# Side-chain changes in a minibinder for stage III sporulation protein D

The target was stage III sporulation protein D from Eubacteriales.

Target sequence: MERNIERILREARYVLENKCTVREGAKKFGVSKSTFHADITYKLKDVDKETYEKVQRLMDYHFSIRHLRGGEATKRKYKQSKTPV

Starting binder sequence: EDEWEEAVDIVEEEAEEDEMEFLTDLAALAWRIFKSIPKVKNFGIARSVIDRMQKLLKEQEKKADKKDKDLQEIFKVQKKDLKELRKNLKKAE

Structure prediction before any mutation:
């Protein structure tokens, strides 16, 4: 039995299907945030490079929308209504 | 490439707020730059952005929990990835 390969693949599938954050995924799978991050990044790359690329594209998409509008932390720092003349 | 400077500013702010968001977004930016290397027109800006990313990663590593082995490996892998990204940029130049 491969030690964590099945867990890594289940975590990656869950991320792709639910578009969850590392914090949310770690809670779902009962692992630390560091473990979940490692599982869906560098460990996944060694397990299934094609799935890894899909996860990376999703992370890039999430980063992009935080720039534009969607990220709460980014939005709090860039709100135009808070920039008076 | 101008977008990359703004992106790294955001990653820098995240370094002070949320370690996992910082690591996630730094990796996403590195991946975006990697995919864009064939289209780079201003290598000075690209190098500067990568240098800032490397600096931020090293600074965050100093603050990271040394007893968290998965976290330590994340930093090790991301440092290696940024070095390779810089080498790929230089090779394309």
């Amino acid at each position: 039995m491969e030690r964590n390969i099945e867990r890594i693949l289940r975590e990656a599938r869950y991320v792709l299907e639910n578009k969850c954050t590392v914090r949310e995924g770690a809670k779902k799978f009962g692992v630390s945030k560091s473990t979940f991050h490692a599982d869906i990044t560098y460990k996944l790359k060694d397990v299934d490079k094609e799935t890894y690329e899909k996860v990376q594209r999703l992370m890039d998409y999430h980063f992009s929308i935080r720039h534009l509008r969607g990220g709460e932390a980014t939005k709090r720092k860039y709100k135009q209504s808070k920039t008076p003349v | 490439e101008d977008e990359w400077e703004e992106a790294v500013d955001i990653v820098e702010e995240e370094a002070e707020e949320d370690e996992m968001e910082f690591l996630t977004d730094l990796a996403a930016l590195a991946w975006r730059i990697f995919k864009s290397i064939p289209k780079v027109k201003n290598f000075g800006i690209a190098r500067s952005v990568i240098d800032r990313m490397q600096k931020l990663l090293k600074e965050q590593e100093k603050k990271a929990d040394k007893k968290d082995k998965d976290l330590q490996e994340i930093f090790k892998v991301q440092k290696k990835d940024l070095k390779e990204l810089r080498k790929n940029l230089k090779k394309a130049e």

All structures were computed models of the target with the binder, and all binding outcomes were predicted from them rather than measured.

## Step 1. E6A + D68H

The E6A + D68H variant was predicted to be severely impaired in binding and was dropped. In the parent sequence, Glu6 in helix 1 only grazed target His67, while the loop residue Asp68 hydrogen-bonded to target Ser34. The variant could not be placed reliably on the target. Disrupting the Ser34 bond may have contributed, but the two changes were not tested separately.

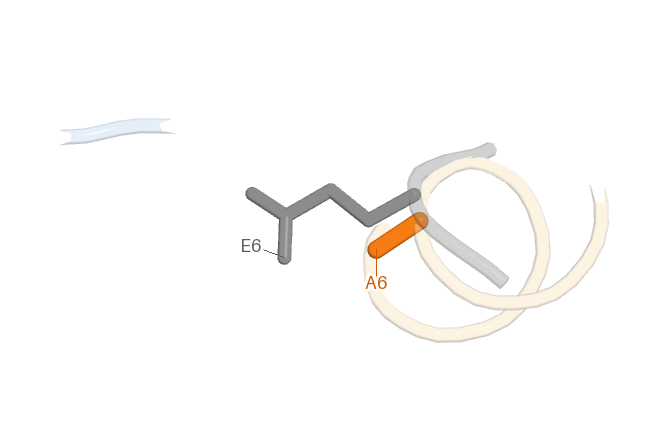
Close-up of E6A, with the old side chain gray and the new one orange; target residues are blue in these views, though none is near enough to appear here. Throughout, dashed lines are the polar contacts of just the one model drawn; the text follows the consensus of the predictions, so the two can differ.

## Step 2. L23P + R32E

L23P + R32E was predicted to bind far less tightly than the parent sequence and was discarded. Both positions lay in binder helix 2. Leu23 had rested against target His37, and Arg32 had formed a salt bridge with target Asp60 and a hydrogen bond to Ser64. No dependable binding mode emerged. Proline could have distorted the helix, and glutamate would have put a negative charge beside Asp60.

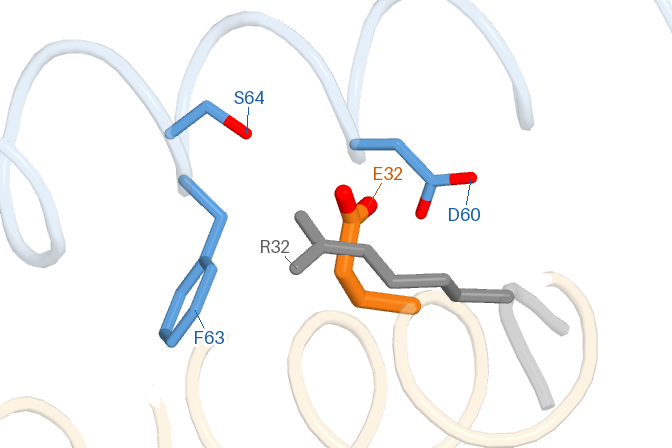
R32E with target Asp60, Phe63 and Ser64.

## Step 3. T24Q + R32K

The T24Q + R32K variant was a weaker predicted binder than the parent sequence, which was retained. In helix 2, Thr24 had touched target Met59, whereas the longer Gln24 lay against target Val22 and His37. Lys32 preserved the links to target Asp60 and Ser64 but packed less against Asp60. Binder Leu23 and Ala28 also lost contact with target His37 and Met59, respectively, suggesting that the helix sat less snugly.

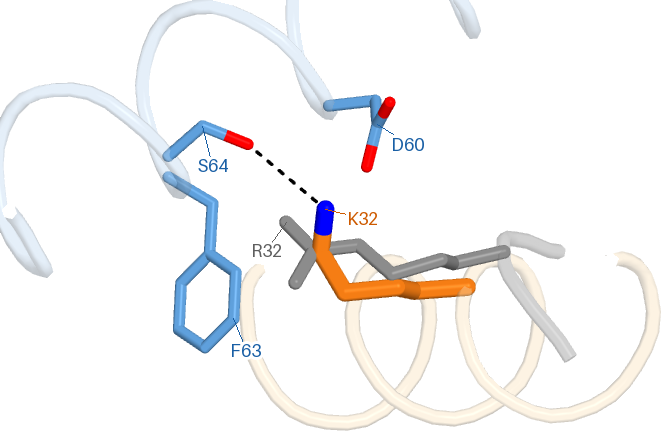
R32K beside target Asp60, Phe63 and Ser64.

## Step 4. A7P + D70N

For the binder carrying A7P + D70N, modelled association was disfavored relative to the parent sequence, and neither change was kept. Pro7 retained alanine's contact with target Phe63 and added target Leu68, although proline may have strained helix 1. In helix 4, Asn70 still touched target Ser34 and hydrogen-bonded to Thr35. Being neutral, however, it could not form the salt bridge that Asp70 had made with target Lys43.

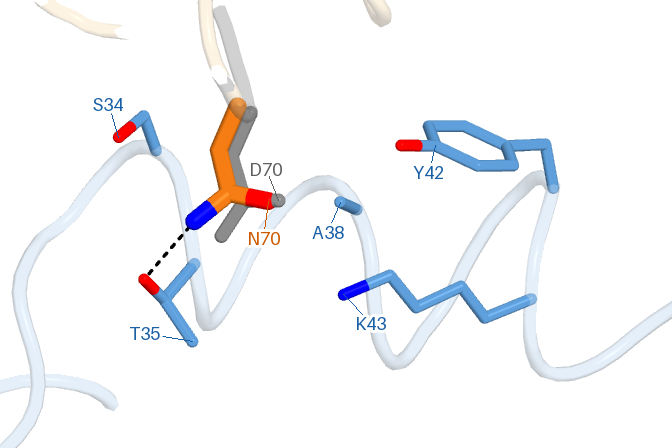
D70N with target Ser34, Thr35, Ala38, Tyr42 and Lys43.

## Step 5. T24E + D25W

By the model's reckoning, T24E + D25W was a much weaker binder than the parent sequence, and it was set aside. Binder Thr24 had contacted target Met59, while Asp25 had lain against target Phe63 and paired with Arg66. The variant's position on the target was uncertain. A charge near the nonpolar Met59 and a bulky indole next to it may have been hard to accommodate together.

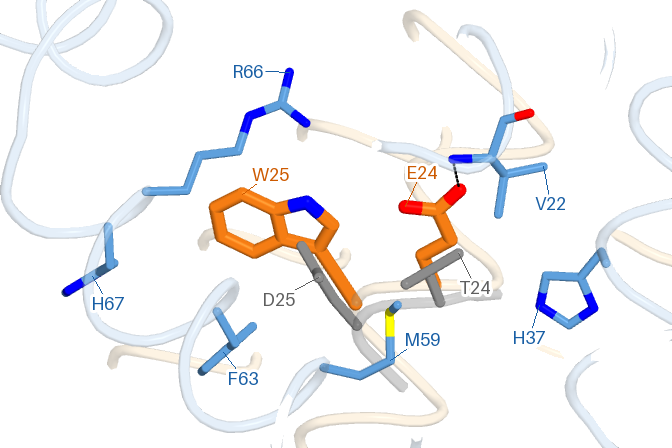
T24E and D25W with target Val22, His37, Met59, Phe63, Arg66 and His67.

## Step 6. D18A + R32V

Predicted binding was greatly impaired for D18A + R32V, so the parent sequence stood. Asp18, in the loop before binder helix 2, had formed a salt bridge with target Arg23, as Arg32 had with target Asp60. Neither nonpolar replacement could supply such a pairing, which may explain why no well-defined complex was obtained.

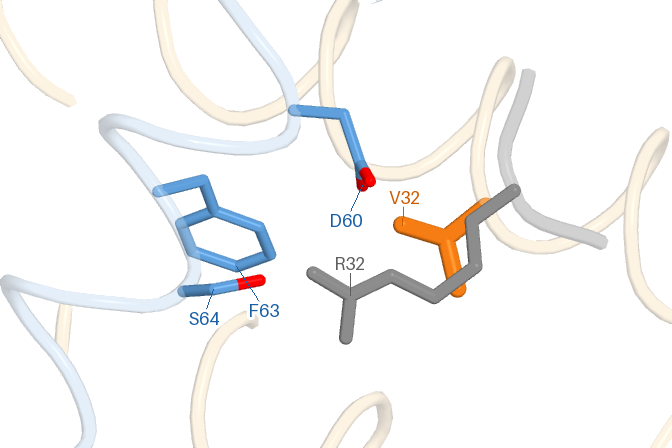
R32V, overlaid on the parent structure, with target Asp60, Phe63 and Ser64.

## Step 7. A7M + R32K

A7M + R32K was expected to bind about as tightly as the parent sequence and was not adopted. Met7 kept the contact with target Phe63 and extended to His67, while Lys32 reproduced arginine's interactions with target Asp60 and Ser64. Binder Thr24 gained a hydrogen bond to target His37, but Glu14 lost its salt bridge with target Arg66. Lysine therefore appeared tolerable at position 32, pointing to T24Q as the likelier liability in step 3.

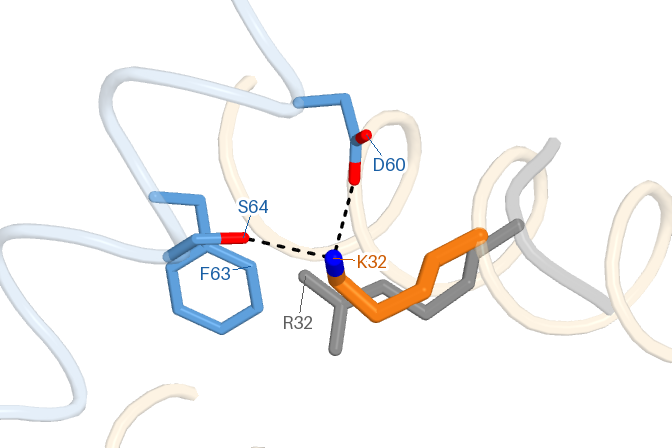
R32K near target Asp60, Phe63 and Ser64.

## Step 8. E19D + L29V

The E19D + L29V variant was essentially no different from the parent sequence in predicted binding and was not carried forward. Both helix 2 changes were conservative. Glu19 had no persistent partner and Asp19 only brushed target Lys33, while Val29 met target Phe63 as leucine had. A hydrogen bond from binder Thr24 to target His37 appeared, perhaps offsetting the loss of the binder's Glu14 and Ala28 contacts with target Arg66 and Met59.

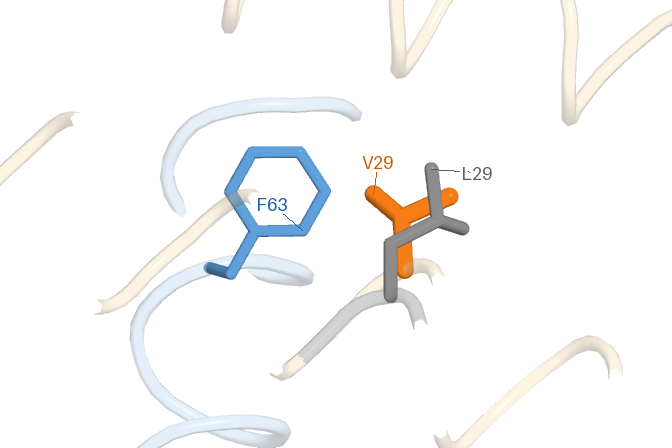
L29V beside target Phe63.

## Step 9. D18L + R32E

With D18L + R32E, computed association was strongly disfavored relative to the parent sequence, and the variant was dropped. Leu18 could not replace aspartate's pairing with target Arg23, and Glu32 reversed the charge that had complemented target Asp60. The model found no reliable arrangement. Every variant lacking a positive charge at position 32 had behaved this way, suggesting that the charge mattered, although each carried a second change.

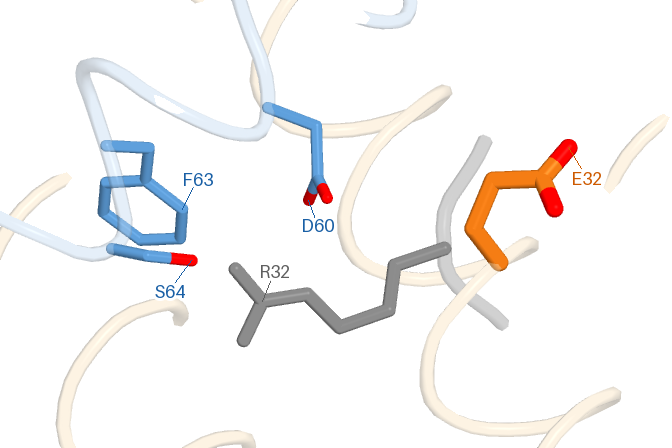
R32E, overlaid on the parent structure, with target Asp60, Phe63 and Ser64.

## Step 10. A7R + M20I

The model rated A7R + M20I a stronger binder, and it became the parent sequence. Arg7 kept the contact with target Phe63 and added a salt bridge from helix 1 to target Asp60. Ile20, early in helix 2, touched target Val22 and Lys33 but lacked methionine's contacts with Ser34 and His37. Binder Ala28 came against target Asp60, while Leu29 and Arg32 lost their links to target Phe63 and Ser64, respectively. The added charge pairing was a plausible source of the gain, though its effect was not isolated.

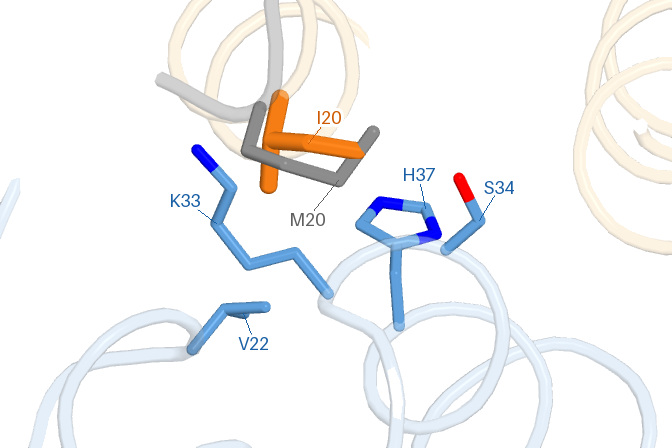
M20I with target Val22, Lys33, Ser34 and His37.

## Step 11. T24I + D25I

In predicted binding, T24I + D25I was impaired, and the parent sequence was kept. Ile24 left target Met59 for Val22 and His37, as glutamine had in step 3. Ile25 stayed against target Phe63 but gave up the salt bridge to Arg66, and binder Ala28 lost contact with target Asp60. New contacts elsewhere, including binder Ile74 against target Tyr42, did not compensate. Position 24 may have had little room for a larger side chain.

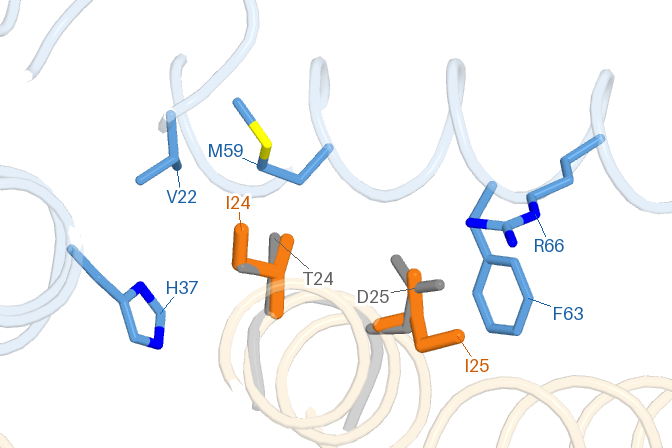
T24I and D25I with target Val22, His37, Met59, Phe63 and Arg66.

## Step 12. A28H + D68T

A28H + D68T was predicted to bind much less tightly than the parent sequence and was discarded. His28 retained alanine's contacts with target Met59 and Asp60 and added hydrogen bonds to Gln56 and Asp60. However, binder Trp31 moved off target Asp60 and gained contact with Tyr52, while Thr68 scarcely reached target Ser34, aspartate's hydrogen-bond partner. The contacts alone did not explain so large a drop; crowding by the imidazole and loss of the loop's bond were both possible causes.

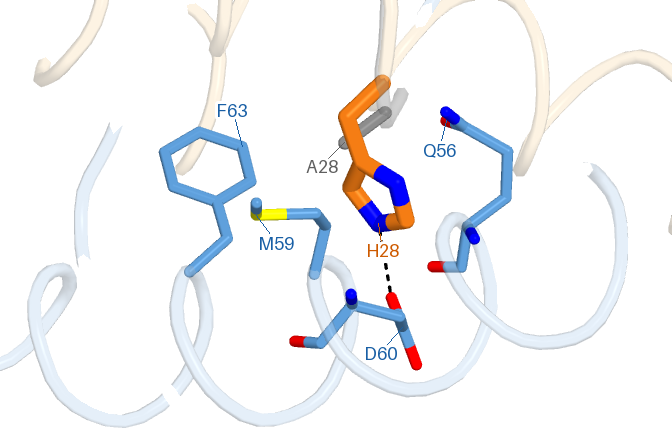
A28H with target Gln56, Met59, Asp60 and Phe63.

## Step 13. R7E + D25F

The R7E + D25F variant roughly matched the parent sequence in predicted binding and did not replace it. Glu7 still touched target Phe63 but lost the salt bridge to Asp60. Phe25 lay against target Phe63 and Arg66, whose salt bridges with binder positions 21 and 25 both disappeared. Binder Ala28 also shifted from target Met59 and Asp60 to Phe63. Added nonpolar packing may have balanced the lost charge pairs.

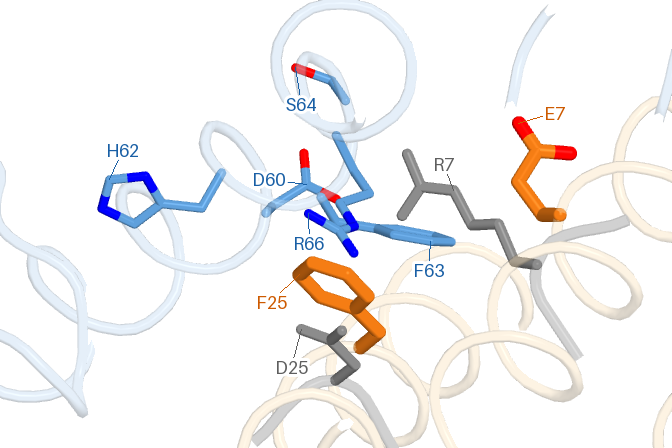
R7E and D25F with target Asp60, His62, Phe63, Ser64 and Arg66.

## Step 14. R7F + D25Q

For R7F + D25Q, predicted association was less favorable than for the parent sequence, which stayed in place. Phe7 contacted target Phe63 and His67, and Gln25 remained against Phe63, but their predecessors' salt bridges to target Asp60 and Arg66 were gone. Binder Thr24 and Ala28 also left target Met59, although Asp18 gained a pairing with target Lys33. Glutamine may have offered too little nonpolar surface to compensate as phenylalanine might have in step 13.

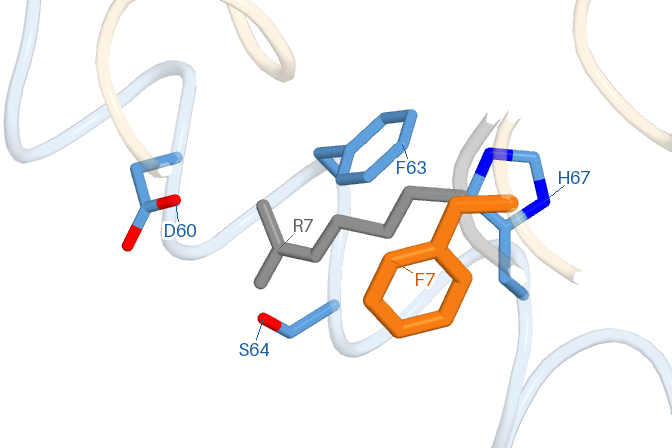
R7F with target Asp60, Phe63, Ser64 and His67.

## Step 15. W31E + D70S

According to the model, W31E + D70S was a weaker binder than the parent sequence, and it was not kept. Trp31 in helix 2 had covered target Gln56, Arg57 and Asp60 and hydrogen-bonded to Glu53, whereas Glu31 only skimmed target Tyr52. Ser70 kept the hydrogen bond to target Thr35 but lost the Ala38 contact and the Lys43 salt bridge. Binder Lys35 also parted from target Glu53. Both changes removed contacts, so either could have been responsible.

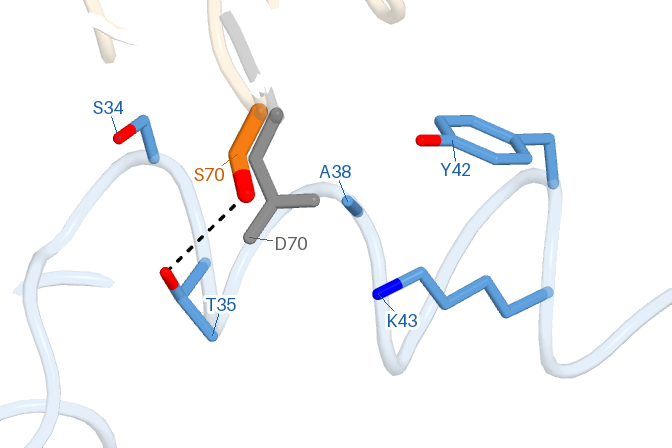
D70S with target Ser34, Thr35, Ala38, Tyr42 and Lys43.

## Step 16. A27H + S36N

Predicted binding improved with A27H + S36N, and this variant became the parent sequence. Ala27 in helix 2 had made only marginal contact with target Gln56, whereas His27 lay against target Thr41 and hydrogen-bonded to Tyr52. Neither serine nor asparagine at position 36 engaged the target consistently. Binder Glu6 gained a hydrogen bond to target His67, while Thr24 and Ala28 lost contact with target Met59 and Asp60, respectively. The imidazole probably filled an unused polar space, although A27H was not tested alone.

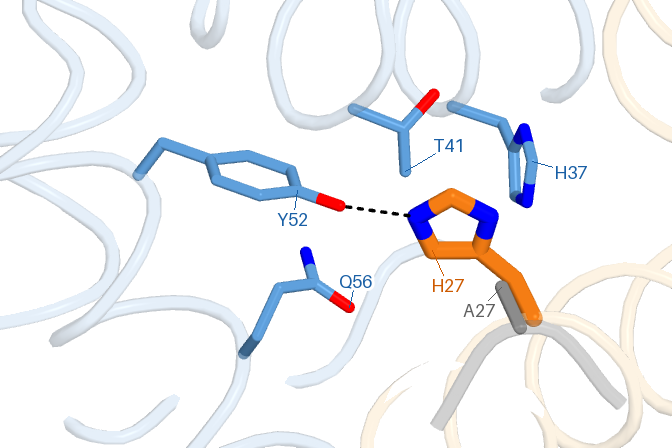
A27H with target His37, Thr41, Tyr52 and Gln56.

## Step 17. D25L + L26V

D25L + L26V was predicted to bind more tightly than the parent sequence, and both changes were kept. Leu25 remained against target Phe63 and gave up aspartate's salt bridge to Arg66. Position 26 had no lasting target contact as either leucine or valine. Nearby, binder His27 gained packing against target Tyr52 and a hydrogen bond to Gln56. Leucine may have suited both the aromatic ring and its own helix better than aspartate or the β-branched isoleucine of step 11, though an indirect effect of Val26 remained possible.

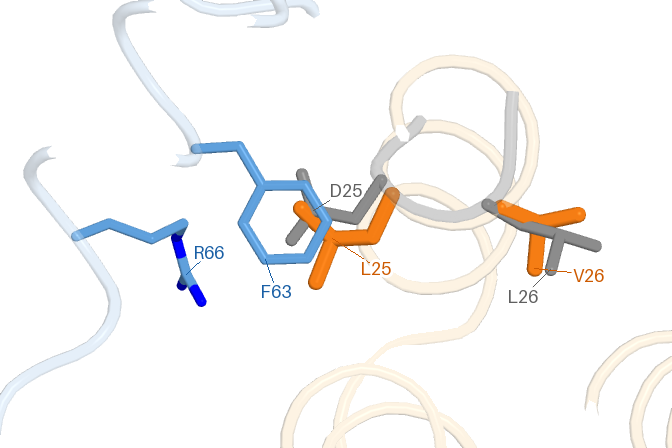
D25L and L26V with target Phe63 and Arg66.

## What the predictions favored

The best design came from step 17 and carried A7R + M20I + D25L + L26V + A27H + S36N. It was predicted to bind far better than the starting binder, with a confidently modelled interface.

Final binder sequence: EDEWEERVDIVEEEAEEDEIEFLTLVHALAWRIFKNIPKVKNFGIARSVIDRMQKLLKEQEKKADKKDKDLQEIFKVQKKDLKELRKNLKKAE

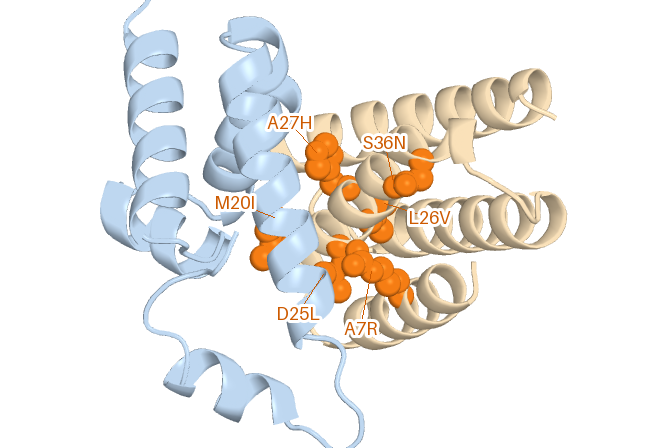
The whole final complex, with the target pale blue, the binder pale orange and side chains differing from the start shown as orange spheres.

The predictions favored nonpolar packing around target Phe63, supplied by binder Ile10, Val11 and Leu25, together with positive charges at binder positions 7 and 32 facing target Asp60. Along helix 2, the preferred arrangement placed histidine at 27 among target Thr41, Tyr52 and Gln56, a small alanine at 28 against Met59, and a broad tryptophan at 31 across Gln56, Arg57 and Asp60.

Complementary charges completed this surface: binder Glu14 and Glu21 paired with target Arg66, Asp18 with target Arg23, and Lys35 with target Glu53. At the other patch, the models favored retaining binder Asp68 for target Ser34 and Asp70 for target Thr35 and Lys43. Binder Ile20, Ile74 and Val77 provided nonpolar cover around target Lys33, His37, Ala38 and Tyr42.

The predictions argued against removing the positive charge at binder position 32, enlarging positions 24 or 28, putting proline in the contacting helices, or replacing Trp31 or the aspartates at 18, 68 and 70. Because all changes were made in pairs, these preferences remained inferences. The salt bridge from binder position 25 appeared dispensable, and extra hydrogen bonds did not by themselves ensure better predicted binding.